# Mutating a nanobody against a thioredoxin-like protein

The target was a thioredoxin-like fold domain-containing protein from Acidobacteriota, possibly just one domain of it. The site was a mostly helical surface, rich in charged and aromatic side chains and bordered by loops.

Target sequence: MAVSVIEILGSGCPHCYETFRVVRHVVDEAKLACRLDKVESLERMADLGVVSTPAIAFDGKVVFSGRIPKSEEVRRLLGLV

Starting nanobody: QVQLVESGGGLVQAGGSLRLSCAASRSILGFYFLGWYRQAPGKQRELVADISTDGKPYYADSVKGRFTIARDNAKNTAYLQMNSLKPEDTAVYYCNAFDLDNPNGQLWGQGTQVTVSS

Predicted complex (target, then binder):
């Protein structure tokens, strides 16, 4: 696994907290050595080109957006299945 | 249908303690997280703490070291011990149960008011 930082992006978004919980579960389950940040900065979202929230970025690259992922989808994005 | 019922809220002086309980009317084994959000006037609802079925807790930075969450799966109940309360903790506290495999399907309690006076 090469991902160092996972960012969950969204400002005041109820689905953003749920997305954070799903990703946190997968990271913890797989015992990944990465930092997981919940990011509400509009500047950071603009820098990454986020157009829909919640969004998930791996090392500064958006890999998922627009809804709460299922845990299986997060595992696939991380290469765990 | 599963209902979540909060109790233990109230008025307390700064530095005091309260213990919130959230009891489910039926089994909640299908809900991986059980925990609390809170909402203060004029603010958005925020996650305060949750605990997995495996007993692993999470705390928001604003409450770490002061709040402790516990879960009793046999009683379908979660507890939030709130110590060293501050006026900033004043909010309605909502119990929440969250299912990892149905992320749009979650349960909310009616809320319990916690008021911390200075």
């Amino acid at each position: 696994m090469a991902v160092s930082v996972i960012e969950i992006l969204g400002s005041g978004c109820p689905h953003c907290y749920e997305t954070f919980r799903v990703v946190r579960h997968v990271v913890d389950e797989a015992k990944l050595a990465c930092r997981l940040d919940k990011v509400e900065s509009l500047e950071r979202m603009a820098d990454l080109g986020v157009v829909s929230t919640p969004a998930i970025a791996f090392d500064g690259k958006v890999v998922f957006s627009g809804r709460i992922p299922k845990s299986e989808e997060v595992r696939r994005l991380l290469g765990l299945v | 249908q599963v209902q979540l019922v909060e109790s233990g809220g109230g008025l307390v002086q700064a530095g005091g303690s309260l213990r919130l309980s959230c009891a489910a009317s039926r089994s909640i084994l299908g809900f991986y997280f059980l925990g609390w959000y809170r909402q203060a006037p004029g603010k958005q609802r925020e996650l305060v703490a949750d605990i997995s079925t495996d007993g692993k807790p999470y705390y928001a930075d604003s409450v770490k070291g002061r709040f402790t969450i516990a879960r009793d799966n046999a009683k379908n109940t979660a507890y939030l011990q709130m110590n060293s309360l501050k006026p900033e903790d004043t909010a309605v506290y909502y119990c929440n149960a969250f299912d990892l495999d149905n992320p749009n399907g979650q349960l909310w309690g009616q809320g319990t008011q916690v008021t911390v006076s200075s």

Every structure and outcome here came from computational prediction, so real binding could differ. Numbering is sequential along each chain. Mutations were always in the nanobody, and the residues they are described as contacting were the target's. Each step was built on and compared with the baseline, the best design up to that point.

## CDR contacts along the target's R21 helix

Step 1 combined D50I, K56Y and L100Y. In CDR2, D50 had formed salt bridges with target R21 and R24, and K56 with D28, while L100 in CDR3 had rested against V22 and H25. The variant underperformed in silico and could not be placed reliably. Losing the charge pairs was a plausible cause, though no mutation was isolated.

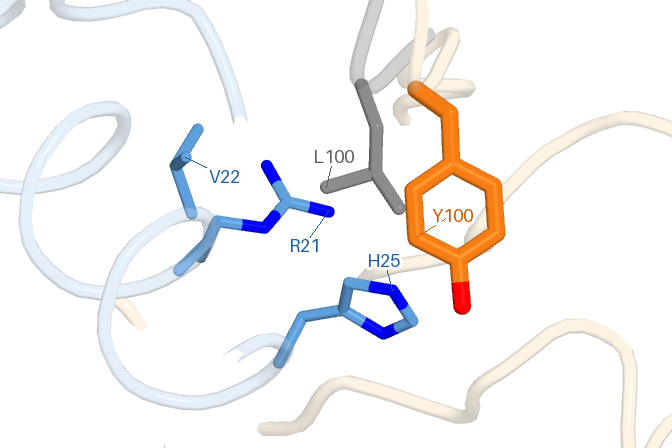
L100Y laid onto the earlier pose near target R21, V22 and H25, with the old side chain gray, the new one orange and target residues blue. Throughout, dashed lines are the polar contacts of just the one model drawn; the discussion ignores those that don't recur across predictions.

Step 2 paired F33Q with P103M. F33 in CDR1 had leaned on target R21 and H25, and P103 in CDR3 on I68. Predicted affinity was lower, and the binding mode was uncertain. Either the polar glutamine or the loss of proline's rigidity could have been responsible.

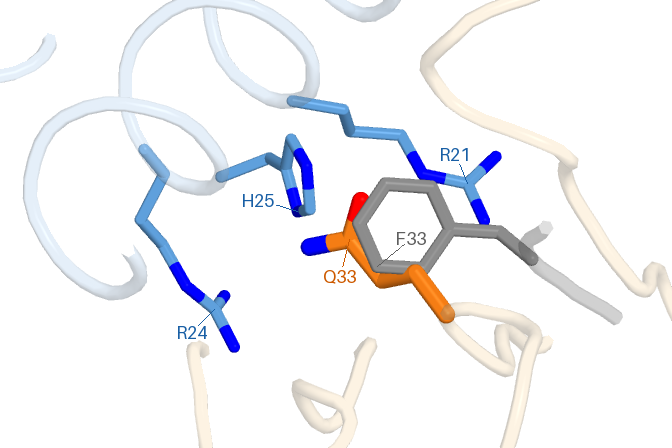
F33Q with target R21, R24 and H25.

Step 3 changed the same ring over target R21 and H25 with F33L alone. This outperformed the baseline in silico and replaced it. Leucine only grazed R21, so the benefit may have come from relieving crowding.

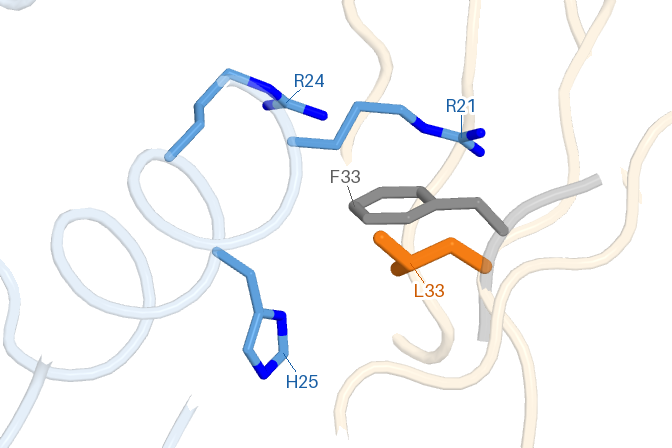
F33L with target R21, R24 and H25.

Step 4, F98L, replaced a CDR3 ring that had covered target E18, R21 and V22. Predicted affinity was higher, and the mutation was kept. L98 still met E18 and R21. Nanobody L33 gained a backbone hydrogen bond to R21 and contact with H25, and K56 a backbone hydrogen bond to R24, although Q106 lost its hydrogen bond to E18. The smaller side chain probably let the loops settle closer to the helix.

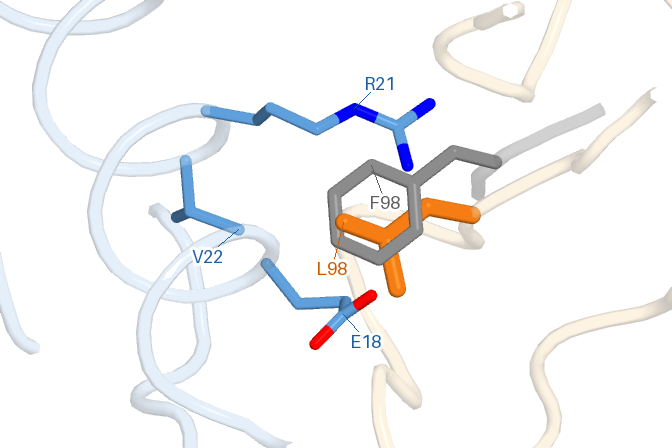
F98L with target E18, R21 and V22.

## CDR2 and CDR3, from target D28 to S71

Step 5 brought D54S, K56S and N102D. K56 had been salt-bridged to target D28, with its backbone bonded to R24; D54 and N102 had no lasting target contact. The trio outperformed in silico and became the baseline. S56 kept the backbone bond and added hydrogen bonds to R24 and D28, while S54 and D102 stayed unengaged. A hydroxyl can both donate and accept, which suits oppositely charged neighbors, but the gain could not be assigned to one mutation.

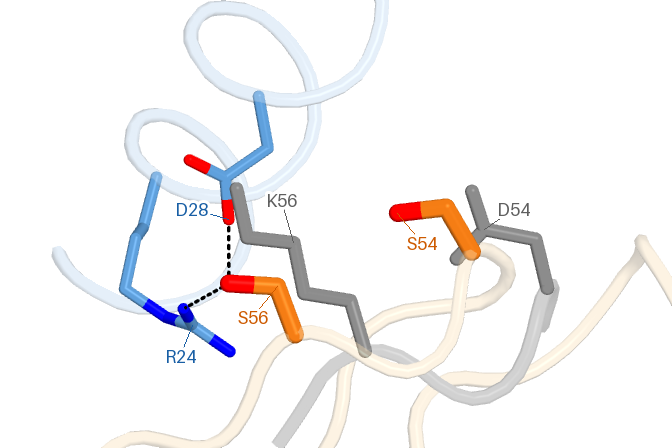
K56S and D54S with target R24 and D28.

Step 6 tried S52I and P57M in CDR2. S52 had brushed target R24, H25 and D28, and P57 had brushed R24. Predicted affinity was much lower, with no dependable placement. Isoleucine may have been too bulky for that polar spot, or methionine may have loosened the loop.

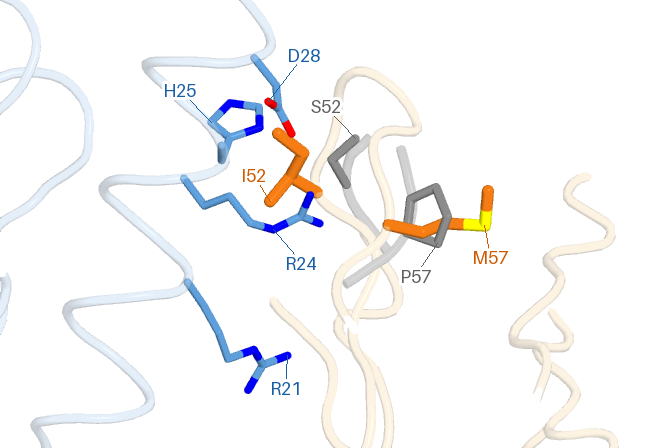
S52I and P57M laid onto the earlier pose, with target R21, R24, H25 and D28.

In step 7, L98T altered the leucine lying against target E18 and R21. It underperformed badly in silico, leaving the complex ill-defined. Short, polar threonine probably could not cover the hydrocarbon stems of those side chains.

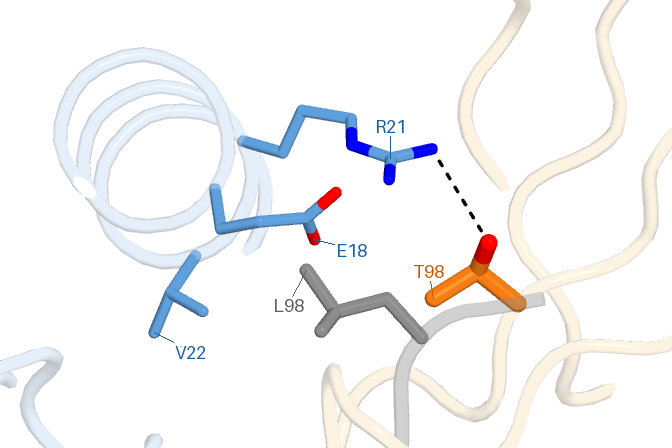
L98T with target E18, R21 and V22.

Step 8 joined Y58W and L100P. Y58 had sat against target F20 and R24. L100 had touched V22, H25 and S71, with backbone hydrogen bonds to S71. Predicted affinity came out higher, and both were carried forward. W58 kept the same partners, P100 retained the H25 contact and the S71 bonds, and nanobody D101 regained a hydrogen bond to S71. A broader ring and a stiffer CDR3 were both plausible contributors.

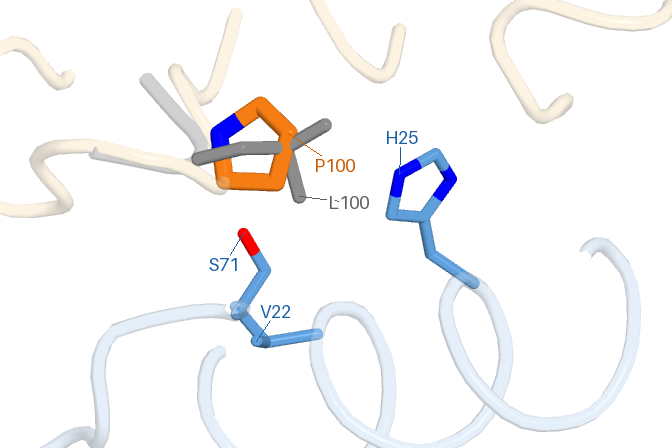
L100P with target V22, H25 and S71.

## The target's H25 patch and its flanks

Step 9, L33F, restored the original residue where leucine had contacted target R21 and H25 and bonded to R21 through its backbone. Predicted affinity was far lower. The nanobody bound in a different pose, with F33 spread over E18, R21, V22 and H25 and its backbone bonded to E18. The ring apparently did not fit the baseline arrangement, despite finding more partners.

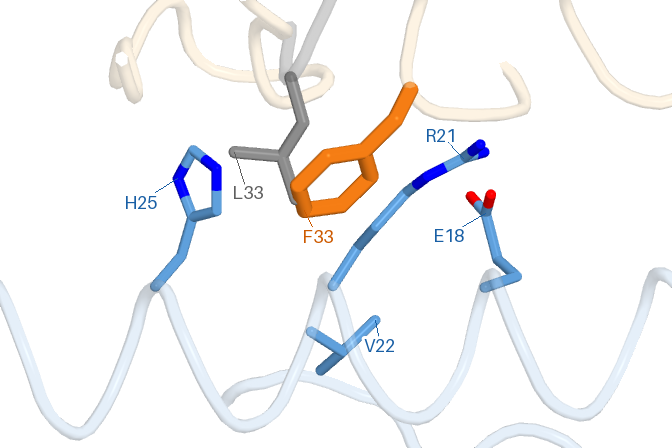
L33F with target E18, R21, V22 and H25.

Step 10 was D101Q, at the aspartate hydrogen-bonded to target S71. The variant underperformed by a wide margin in silico. Q101 found no stable partner and the pose shifted: nanobody Y32 and L33 moved onto E18, while framework Y37 lost its bond to E18 and E46 its contact with Y17. The short carboxylate seemed to help hold the nanobody in register.

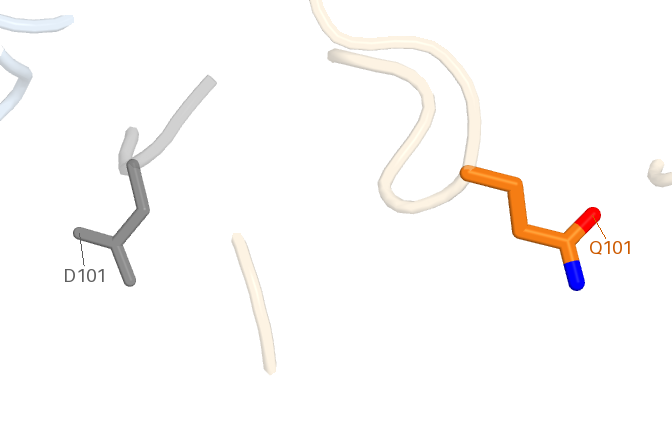
D101Q with the old binder laid onto the new pose and no target residue close enough to draw.

Step 11, S56N, changed the serine bonded to target R24 and D28. Predicted affinity was about level, and serine stayed. Asparagine kept the backbone bond to R24 and both touched and hydrogen-bonded to D28, which apparently covered for the lost side-chain bond to R24.

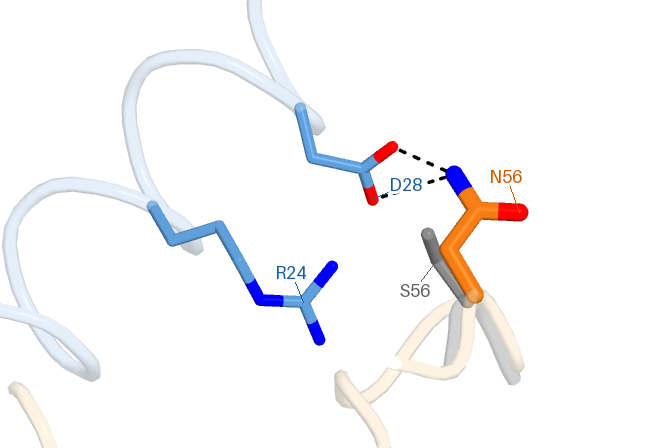
S56N with target R24 and D28.

Step 12 introduced L34R, at a CDR1 residue that had only skimmed target R21. It underperformed heavily in silico, with no trustworthy binding mode. The contacts explained little, but this position usually points into a nanobody's core, where a charge would be disruptive.

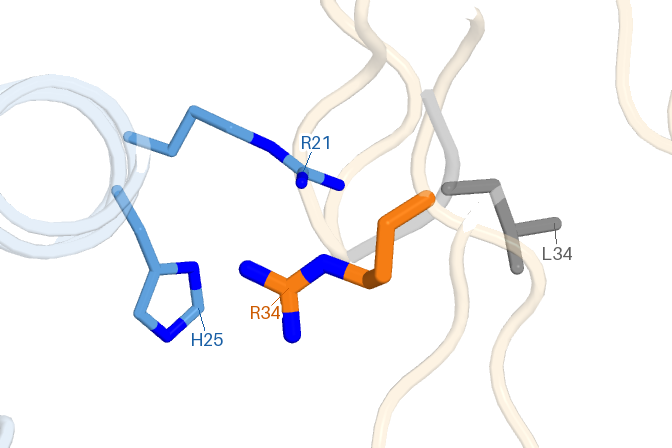
L34R laid onto the earlier pose, with target R21 and H25.

Step 13 returned to the serine spanning target R24 and D28 with S56T. Predicted affinity was much lower. T56 lost those hydrogen bonds and lay against E29 instead. Since larger asparagine was tolerated, branching next to the backbone was a likelier problem than size.

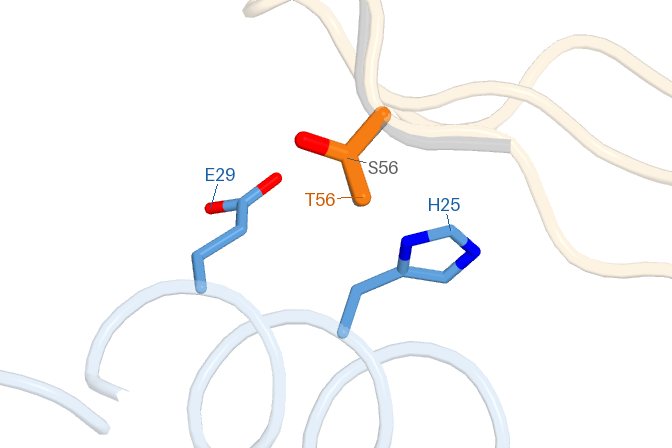
S56T with the old binder laid onto the new pose, showing target H25 and E29.

Step 14 combined T53R and D101S. T53 in CDR2 had lightly touched target H25, and D101 had bonded to S71. The pair strongly underperformed in silico and gave no reliable complex. Losing the aspartate fitted step 10, although an arginine near this basic patch could also have hurt.

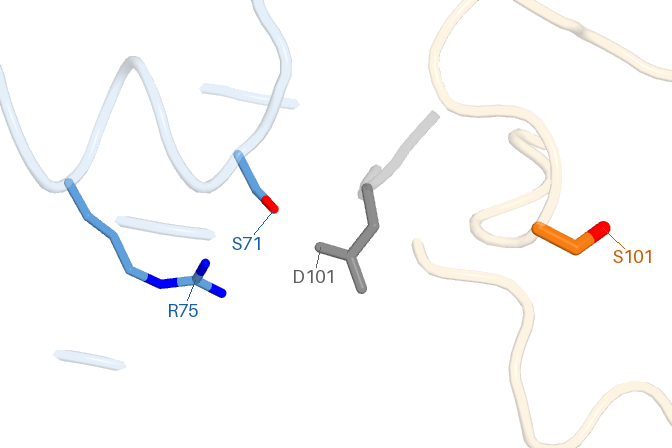
D101S laid onto the earlier pose, with target S71 and R75.

## Around target E18, R21 and R24

Step 15 made L33Y, S54G and L98K. L33 had contacted target R21 and H25, L98 had contacted E18 and R21, and S54 had no regular partner. Predicted affinity ended up far lower. Y33 touched R21 and hydrogen-bonded to H25 but lost the backbone bond to R21. K98 touched only E18, and G54 remained unengaged. Renewed bulk at 33 and a positive charge near R21 were both suspects.

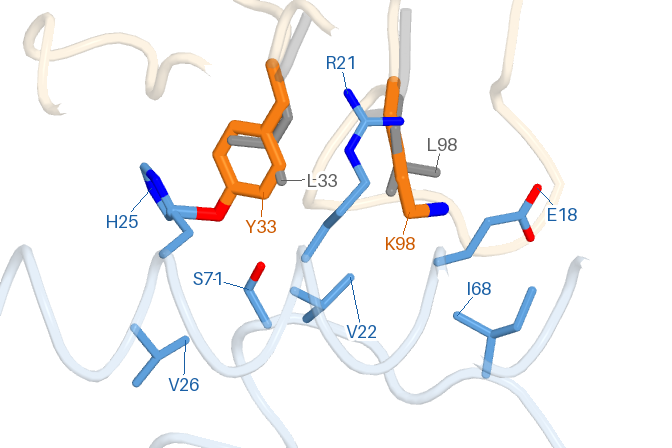
L33Y and L98K with target E18, R21, V22, H25, V26, I68 and S71.

Step 16 tested P57T with Q106E. P57 had been in faint contact with target R24, and Q106 in CDR3 had rested on E18. The variant performed much like the baseline in silico and was not adopted. Both contacts persisted, although E106 put a negative charge beside E18. Solvent exposure may have softened the repulsion.

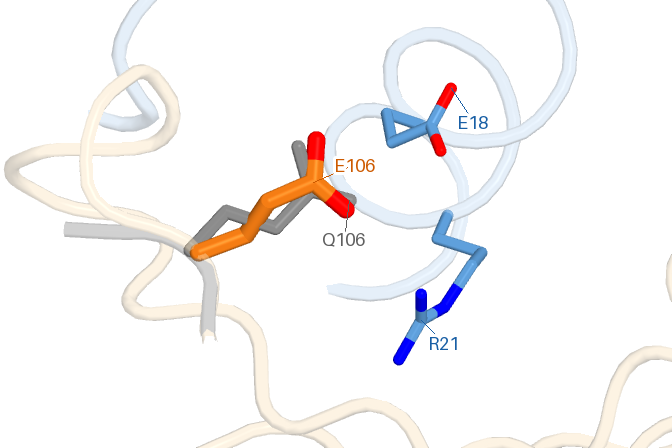
Q106E with target E18 and R21.

Step 17, L33S, shrank the side chain lying over target R21 and H25. Predicted affinity was essentially unchanged, so leucine remained. Serine kept the backbone bond to R21 and added a side-chain one. Nanobody D50 gained a backbone bond to R24, and T53 a hydrogen bond to H25. These polar contacts seemingly offset the lost hydrophobic surface.

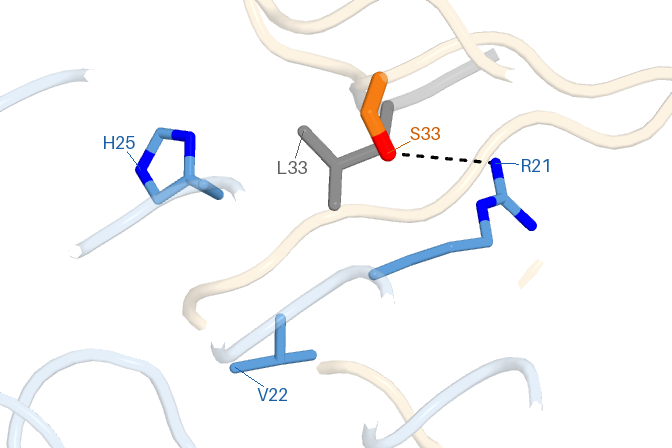
L33S with target R21, V22 and H25.

Step 18 was G35R, at a CDR1 glycine just within reach of target R21. In silico it underperformed severely, and its placement was unresolved. A long, positive side chain probably crowded and repelled R21.

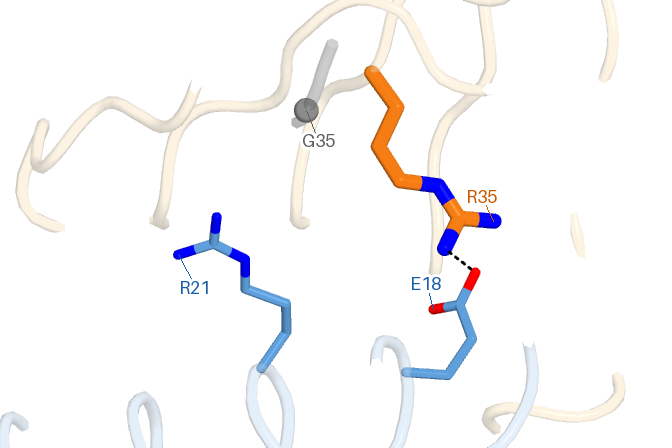
G35R with target E18 and R21.

Step 19, S56R, again replaced the serine bonded to target R24 and D28. Predicted affinity was comparable, and the baseline stood. R56 kept the backbone bond and formed a salt bridge with D28, but its charge sat close to R24, so attraction and repulsion may have cancelled.

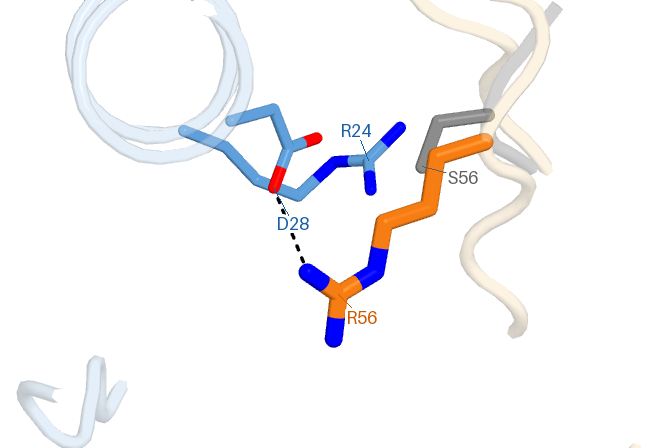
S56R with target R24 and D28.

## The whole interface

The best design was the one from step 8, carrying F33L, D54S, K56S, Y58W, F98L, L100P and N102D. It far outperformed the starting nanobody in silico, with a confidently predicted interface.

Final nanobody: QVQLVESGGGLVQAGGSLRLSCAASRSILGFYLLGWYRQAPGKQRELVADISTSGSPWYADSVKGRFTIARDNAKNTAYLQMNSLKPEDTAVYYCNALDPDDPNGQLWGQGTQVTVSS

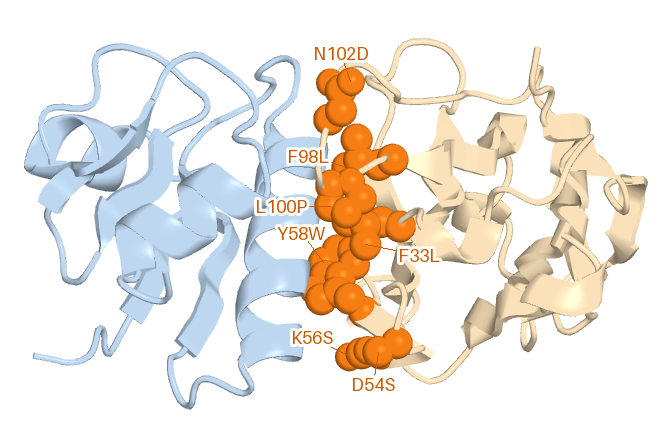
The final complex, with the target pale blue, the binder pale orange and side chains that differ from the start as orange spheres.

The predictions favored a binder built around target R21. Nanobody D50 paired with it and with R24, Y37 and N96 hydrogen-bonded to it, and L33, L47 and L98 lay against it. Framework Y37, E46 and L47 covered target Y17, and an aromatic at 58 covered F20 and R24. In CDR3, the backbone at 100 and an aspartate at 101 held target S71, while P103 met I68 and K70.

Moderate size was favored near the helix: leucine at 98, and leucine or serine at 33. Position 56 accepted serine, asparagine or arginine, each keeping the backbone bond to R24 while reaching D28. The predictions argued against aromatics at 33, phenylalanine or threonine at 98, threonine at 56, arginine at 34 or 35, and giving up the aspartate at 101.